Side-chain substitutions in a minibinder against the thioesterase YigI

The binder covers a largely hydrophobic surface of YigI, a medium/long-chain acyl-CoA thioesterase from Alphaproteobacteria. This surface consists of a loop near the amino terminus, the helix that follows it, and neighboring segments from later in the chain. The binder, a 94-residue miniprotein, meets it with its first helix and adjacent strands. All structures and effects on binding described here are computed estimates, and none has been tested by experiment.

Target sequence: MSLTPNAPDAPVVNAAVLREIIKVQPFTRWTGLEILKAEAGEVVTRLELRKEDMTQHHGFLHGGLVGFLADNAAAYAAATLVGDVVTSQFNLNFLAPGIGTAFRAEAHVVKAGKRQVTVRVDVIAEQDEGEKLIAVAQATILPVSER

Starting binder sequence: GLKYEMESEEKDGVLYIIIRVPKEDVEDMSLEERATIIFLLVRAGNKAANYVEENDEGYSLVLTEAEVSDEDGDYVEMRLIFRRKKPGESEEDR

Modelled complex:
Amino acid sequence: MSLTPNAPDAPVVNAAVLREIIKVQPFTRWTGLEILKAEAGEVVTRLELRKEDMTQHHGFLHGGLVGFLADNAAAYAAATLVGDVVTSQFNLNFLAPGIGTAFRAEAHVVKAGKRQVTVRVDVIAEQDEGEKLIAVAQATILPVSER
Amino acid sequence: GLKYEMESEEKDGVLYIIIRVPKEDVEDMSLEERATIIFLLVRAGNKAANYVEENDEGYSLVLTEAEVSDEDGDYVEMRLIFRRKKPGESEEDR
């Protein structure tokens, strides 16, 4: 089965719409999250580290914010295909310490079904000398219906 | 409850999907109510985009602008603005 022929060429939930969604999400807004890319089933987000309020006691990005990056990007990637969503579950494997000046989440939808969307996310630290994969996640995201 | 009016309008190849909320009600809207309005617009936009792709052979809808305006006398308007695009057409064409 081809994974892309039925995807819309120009999703309604694009980067501009996601930026409006961020305005109604206080925690996301607090992080300063940027939308770098939003295509059907694919979203890239980025935040800059604020050492004064985003780090754990060794100066690494707090593991909770690594989790936030993964969960948030998965939800946004699913939203480009199905609109409003909630997360059912995700798993997160920490691969390296969150050492960097900024962090990206790169999310790709694996499968969009009627009742759930499966998303894969890579969390990447931007460092002075390049970048490093610091976590990987898979998420199950559920569409929200309104009548 | 949340009071709003919703409509769509198409003129010169531009589709507008609009929700209006009375100005007196906007200051009291919770973040949940604001999010509801955004996702009502998204749902309507997705419906329109699917309809165009299924029925207007070769065309798709491209979202060009999402805006909020309070310049109308009685309402705050929240709009999604779309343009129809044919396959192979440059996004820079006017």
């Amino acid at each position: 089965m081809s994974l892309t022929p039925n995807a819309p060429d120009a999703p309604v939930v694009n980067a501009a719409v996601l930026r409006e969604i961020i305005k109604v999400q206080p925690f996301t807004r607090w992080t300063g999250l940027e939308i770098l890319k939003a295509e059907a089933g694919e979203v890239v987000t980025r935040l800059e580290l604020r050492k004064e309020d985003m780090t754990q006691h060794h100066g690494f990005l707090h593991g909770g914010l690594v989790g936030f990056l993964a969960d948030n990007a998965a939800a946004y990637a699913a939203a480009t295909l199905v609109g409003d969503v909630v997360t059912s579950q995700f798993n997160l494997n920490f691969l390296a310490p969150g050492i960097g000046t900024a962090f990206r989440a790169e999310a790709h939808v694996v499968k969009a079904g009627k009742r759930q969307v499966t998303v894969r996310v890579d969390v990447i630290a931007e460092q002075d000398e390049g970048e490093k994969l610091i976590a990987v996640a898979q998420a199950t995201i559920l569409p929200v219906s309104e009548r | 409850g949340l009071k709003y009016e919703m409509e769509s309008e198409e003129k010169d190849g531009v589709l507008y999907i609009i929700i209006r909320v009375p100005k007196e009600d906007v200051e009291d809207m919770s973040l949940e109510e604001r999010a509801t309005i955004i996702f009502l617009l998204v749902r309507a936009g997705n419906k329109a985009a699917n309809y165009v792709e299924e029925n207007d052979e070769g065309y798709s809808l491209v979202l060009t602008e999402a805006e909020v305006s309070d310049e109308d006398g009685d309402y705050v308007e929240m709009r999604l603005i779309f343009r129809r695009k044919k396959p192979g057409e440059s996004e820079e064409d006017r």

Each variant is made from, and compared with, the best design so far, called the working design. Substitutions are always in the binder.

The first variant is F39T+F82L. In the starting design, the binder's helical Phe39 rests against the target's Ile21 and Asp84, and its strand residue Phe82 against the target's Val12. The pair is predicted to weaken affinity. The variant has no reliable modeled pose; both substitutions remove an aromatic ring, which may cost hydrophobic contact, but their effects cannot be separated.

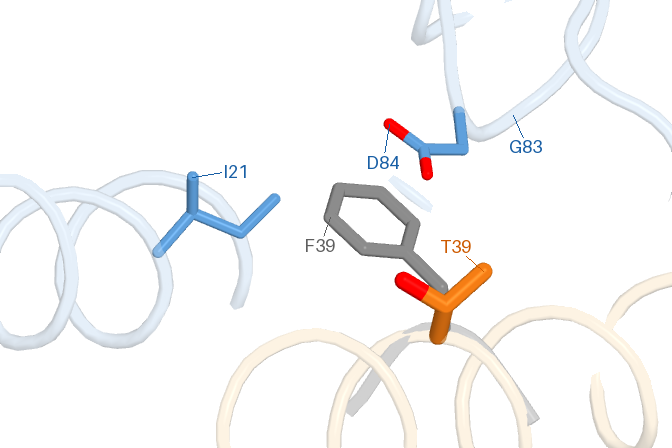
F39T laid onto the earlier pose near target Ile21, Gly83 and Asp84, with the old side chain gray, the new one orange and target residues blue. Dashes in these pictures mark polar contacts in a single prediction; the text goes by what most predictions agree on, which may be fewer bonds.

R43F replaces a helical arginine that lies against the target's Glu146 and hydrogen-bonds to its backbone. The result is a predicted loss of affinity. No dependable pose emerges, plausibly because phenylalanine can neither donate that hydrogen bond nor complement an acidic neighborhood.

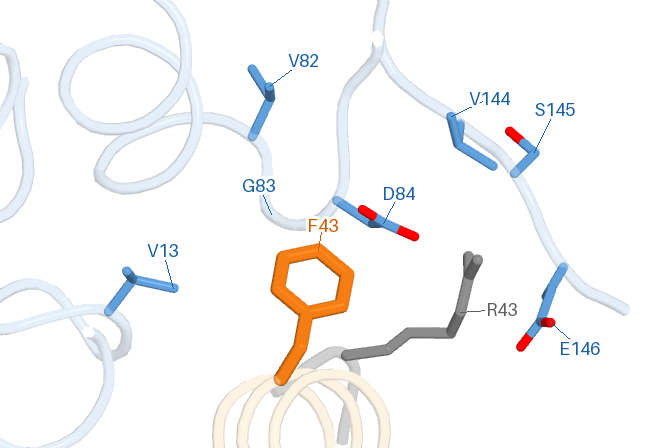
R43F laid onto the earlier pose near target Asp84, Val144 and Glu146.

L40A shortens a leucine on the same helix that has no consistent contact with the target. The variant's predicted affinity is maintained. Alanine makes no steady contact either, so the position seems to lie outside the interface. Leu40 stays.

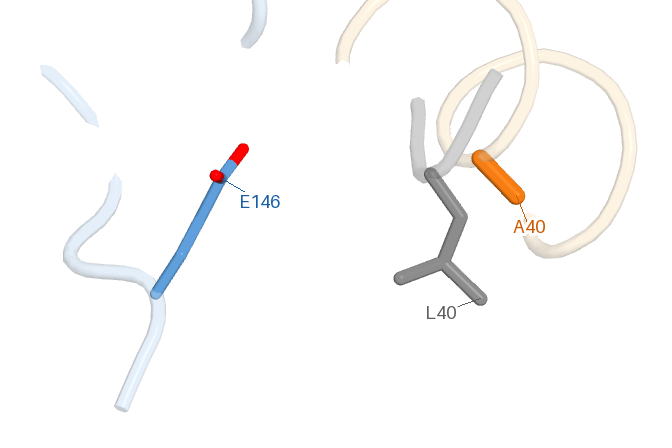
L40A with target Glu146.

R34F alters a helical arginine that only grazes the target's Val24. In the model, this leaves the binder holding the target much less tightly. The complex cannot be placed with confidence, and so faint an original contact does not explain so large a loss.

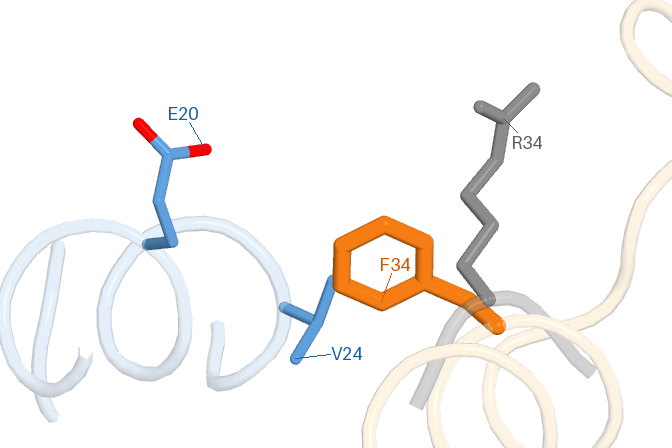
R34F laid onto the earlier pose near target Glu20 and Val24.

R34Y+L80I changes the same arginine together with Leu80, a strand residue that brushes the target's Val17. By the model's reckoning, this variant is a much weaker binder than the working design. Its pose is also uncertain. A rigid ring may suit position 34 less than a flexible, charged chain, although L80I could contribute here.

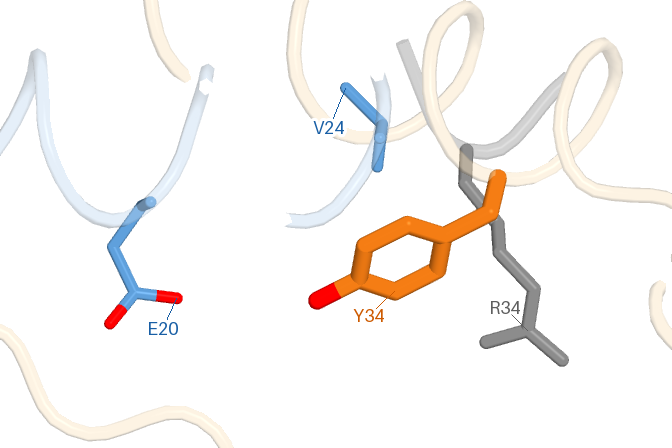
R34Y laid onto the earlier pose near target Glu20 and Val24.

F39Y+L61N adds a hydroxyl to the ring touching the target's Ile21 and Asp84, and replaces a strand leucine in marginal contact with the target's Ala10. With both in place, the binder is expected to bind far more loosely. No trustworthy pose is available, and the loss cannot be assigned to either substitution.

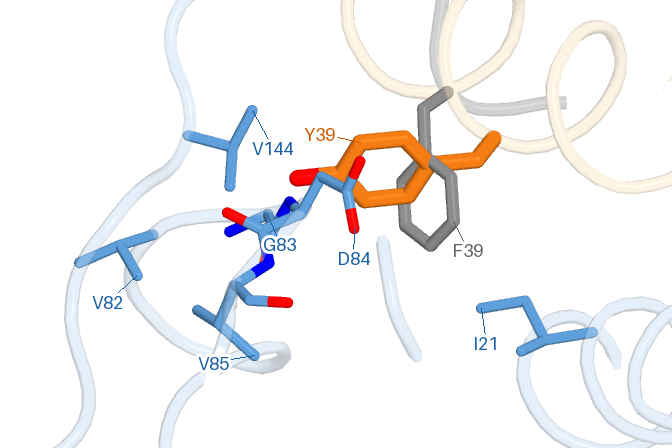
F39Y laid onto the earlier pose near target Ile21, Gly83 and Asp84.

L31G removes a helical side chain that leans on the target's Pro26. It is predicted to improve affinity greatly. Gly31 merely skims the target's Val24, but the binder shifts: its Leu61 and Thr64 now touch the target's Val12, and Thr64 hydrogen-bonds to that residue's backbone. The binder's Ile38 loses contact with Val24, and its Phe82 with Val12. The leucine may have been propping the binder away from a better fit. This variant becomes the working design.

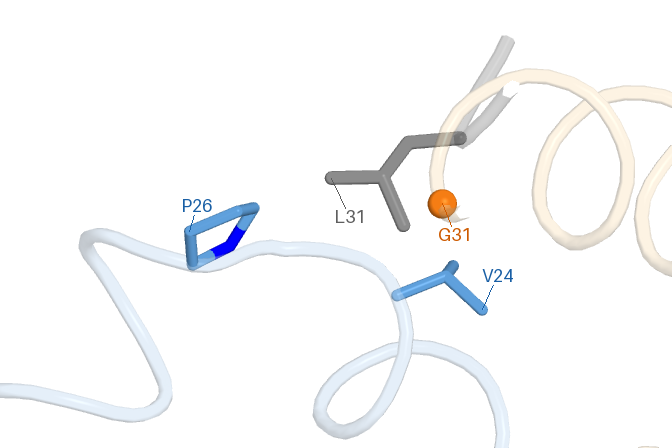
L31G with target Val24 and Pro26.

A35T enlarges a helical alanine seated against the target's Val24. The model returns an affinity loss. Threonine keeps only a faint contact with Val24, although the binder's Ala66 now reaches the target's Val17. A branched, partly polar side chain probably fits this close approach less well than a methyl group, and is also less favorable in a helix.

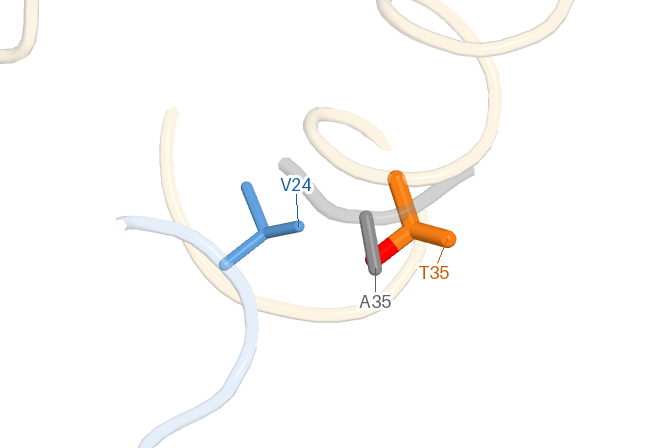
A35T with target Val24.

F39S replaces the ring that still contacts the target's Ile21 and Asp84. The variant's computed affinity decreases sharply. Serine hydrogen-bonds to Asp84 but gives up Ile21, and in the shifted pose the binder's Ala35 leaves the target's Val24. The polar bond apparently cannot repay the loss of a broad hydrophobic surface.

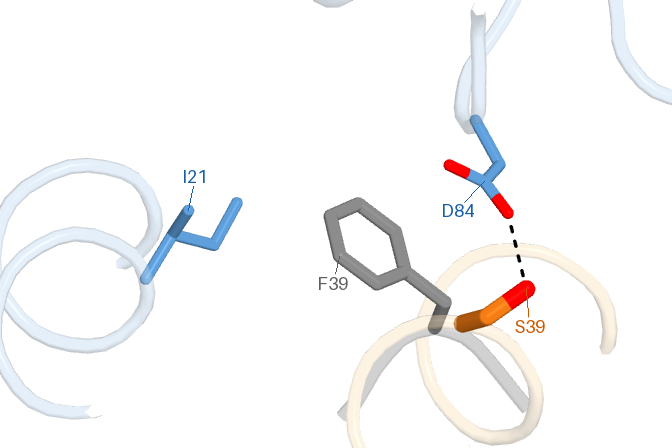
F39S with target Ile21 and Asp84.

L80R changes a strand leucine that, in the working design, lies against the target's Val12. The prediction is that it leaves the binder much less tightly bound. No clear pose results. Placing a charge beside valine is likely to be costly, and the arginine might also disturb the binder's own fold.

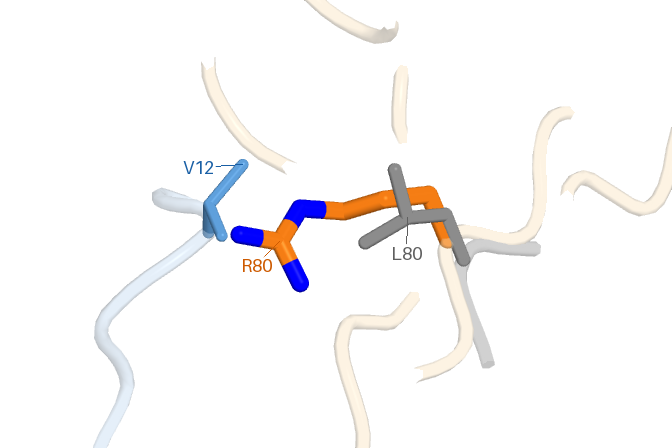
L80R laid onto the earlier pose near target Val12.

N46Y replaces a helical asparagine that also touches the target's Val12. By the model's estimate, the variant is about as good a binder as the working design. Tyrosine contacts Val12 and hydrogen-bonds to its backbone, but in a different pose, so the added bond may be offset elsewhere. Asn46 is retained.

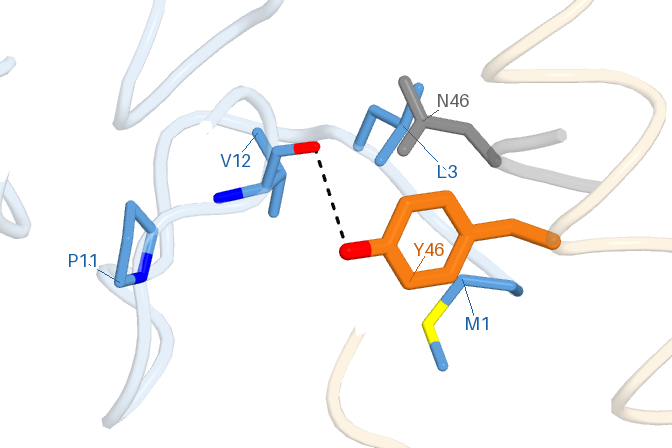
N46Y, with the old binder laid onto the new pose, near target Leu3, Pro11 and Val12.

F39Y+V68I combines a substitution at the ring contacting the target's Ile21 and Asp84 with one at a strand valine whose backbone hydrogen-bonds to the target's Glu20. Once both are introduced, the binder is predicted to bind more tightly. Tyr39 keeps Ile21 and Asp84 and extends to the target's Val13, Ala79 and Gly83, while Ile68 lies against Glu20. As the pose shifts, the binder's Glu32 and Ala35 meet the target's Gln25, Glu32 with a hydrogen bond. Ala35 leaves Val24, and the binder's Val42 and Asn46 cease to pack against the target's Val13 and Val12, respectively.

The wider reach of tyrosine is a plausible cause, but neither substitution is tested alone. The earlier loss with F39Y+L61N may therefore reflect L61N, or the presence of Leu31 in that design. F39Y+V68I joins L31G in the working design.

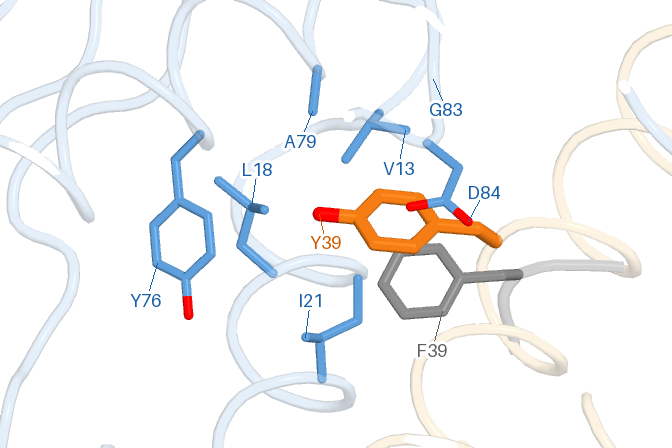
F39Y with target Val13, Ile21, Ala79, Gly83 and Asp84.

N46Y+R94Q changes Asn46, which now hydrogen-bonds to the backbone of the target's Val12, and the terminal Arg94, which has no lasting target contact. In the calculation, the pair weakens affinity. Tyr46 loses the bond and only brushes the target's Ala10 and Pro11, while Gln94 remains uninvolved. Position 46 is thus the likelier cause, though this variant does not isolate it.

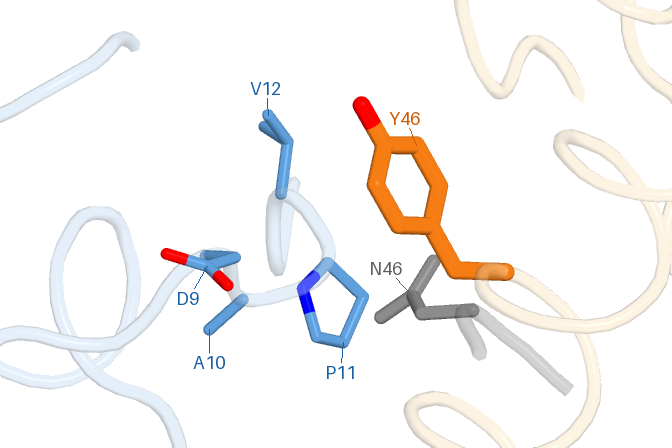
N46Y with target Ala10, Pro11 and Val12.

I68F enlarges the strand residue lying against the target's Glu20. A large affinity loss is predicted. The ring touches the target's Val17, Glu20 and Ile21, and its backbone hydrogen-bonds to Glu20. The binder shifts, so that its Tyr39 hydrogen-bonds to the target's Gln25 and its Arg43 forms a salt bridge with Asp84, while Glu32 and Ala35 lose Gln25. Despite the new contacts, the bulky ring seems to lever the binder out of a better arrangement.

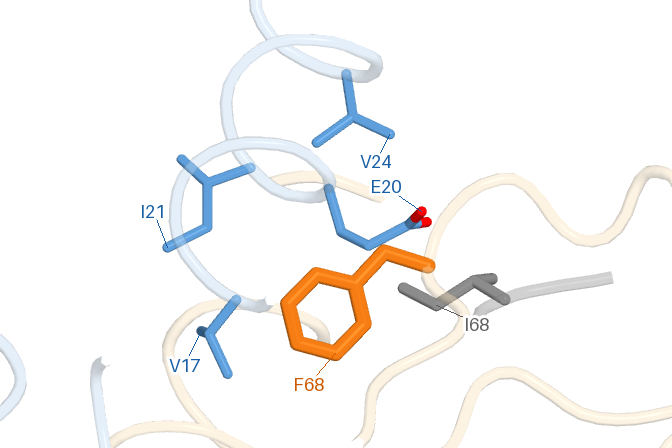
I68F with target Val17, Glu20, Ile21 and Val24.

N46Y alone again replaces the asparagine bonded to the backbone of the target's Val12. The variant's modeled affinity decreases. Tyrosine touches Val12 without the hydrogen bond, and a shift separates the binder's Leu63 from the target's Asn14. R94Q is therefore not needed for a loss. Tyrosine was neutral earlier, when it supplied a bond to Val12, and may be costly now because it removes one.

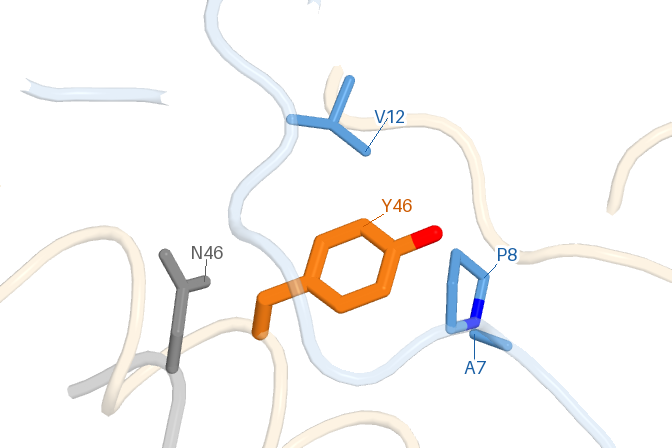
N46Y with target Ala7, Pro8 and Val12.

A35T, made in the current working design, replaces an alanine that now sits against the target's Gln25. According to the model, it leaves the binder gripping the target less tightly. Threonine hydrogen-bonds to the backbone of the target's Val24, but the binder's Glu32 loses both its contact and its bond with Gln25. As before, the larger side chain appears to spoil a close fit.

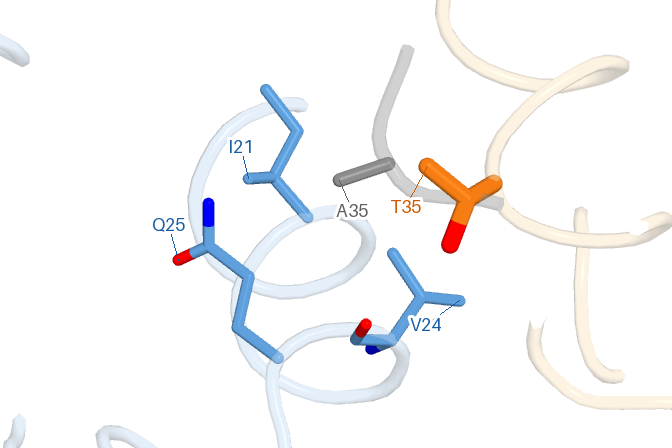
A35T with target Ile21, Val24 and Gln25.

A35T+V42A changes that alanine beside the target's Gln25 and shortens a helical valine that contacts the target's Val17. The model rates this variant a far weaker binder than the working design. Thr35 only skims the target's Ile21, Val24 and Gln25, and Ala42 scarcely reaches Val12. The binder's Glu32 again loses Gln25, and its Asn46 trades the hydrogen bond to Val12 for simple contact, although the Ile68 backbone gains a bond to the target's Glu20. The loss exceeds that of A35T alone, suggesting that Val42 provides useful hydrophobic packing, at least alongside Thr35.

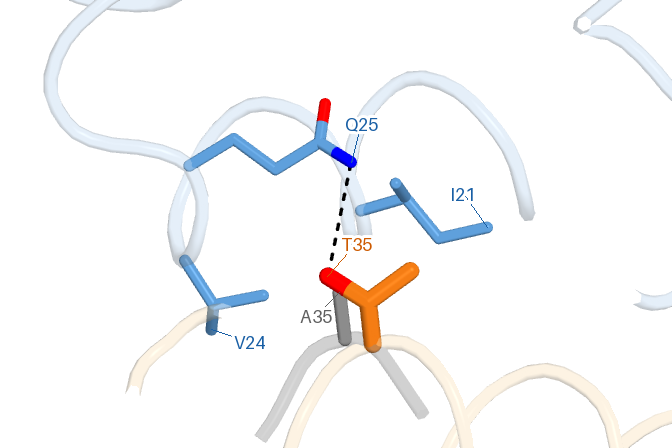
A35T with target Ile21, Val24 and Gln25.

A35Y+Y39H replaces the alanine against the target's Gln25 and the tyrosine spanning its Val13, Ile21, Ala79, Gly83 and Asp84. With these substitutions, the binder is expected to bind much more loosely. Tyr35 touches the target's Val24 and Gln25, whereas His39 retains only Asp84, to which it hydrogen-bonds. In the shifted pose, the binder's Val42 moves from Val17 to Val13, Asn46 packs against Val12, and Leu61 forms a backbone bond with Ala10, but Glu32 loses Gln25. Crowding at 35 and lost hydrophobic contact at 39 could each be responsible.

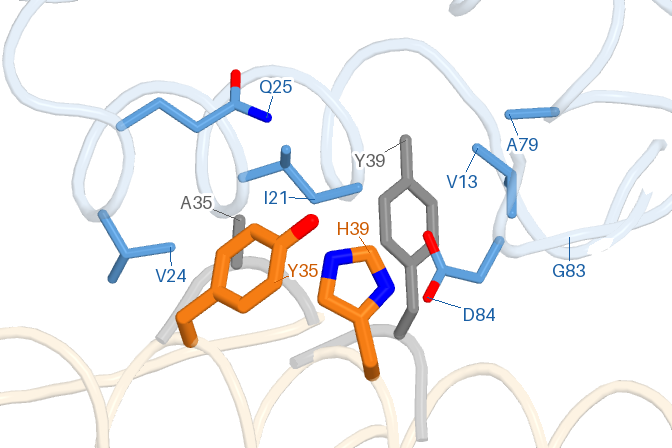
Y39H and A35Y with target Ile21, Val24, Gln25 and Asp84.

The best design overall carries L31G+F39Y+V68I. Its predicted binding is far stronger than that of the starting design, and its interface is modeled with confidence.

Final binder sequence: GLKYEMESEEKDGVLYIIIRVPKEDVEDMSGEERATIIYLLVRAGNKAANYVEENDEGYSLVLTEAEISDEDGDYVEMRLIFRRKKPGESEEDR

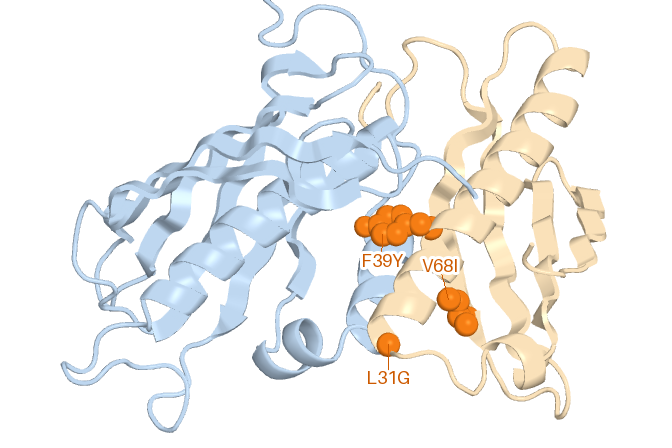
The whole final complex, with the target pale blue, the binder pale orange and the side chains that differ from the start as orange spheres.

For this target, the predictions favor a binder helix with a large aromatic residue at 39, where tyrosine covers the target's Val13, Ile21, Ala79, Gly83 and Asp84. The binder's Ile38 and Val42 extend the hydrophobic contact over the target's Ile21, Val24 and Val17. Small residues are favored toward the start of the helix, with glycine at 31 and alanine at 35, and the nearby Glu32 bonds to the target's Gln25. Arginine is preferred at 34, beside the target's Val24, and at 43, beside its Glu146, while asparagine at 46 bonds to the backbone of its Val12. On the adjacent strand, the binder's Val62, Leu63 and Ala66 meet the target's Ala10, Asn14, Ala16 and Val17, and a moderately sized aliphatic residue at 68 suits Glu20.

The predictions disfavor smaller, polar residues at 39, added bulk at 35, aromatic rings at 34, 43 and 68, arginine at 80, and tyrosine at 46 where it displaces a hydrogen bond. A new polar contact is not enough by itself, since several variants gain one and still lose predicted affinity as existing contacts come apart.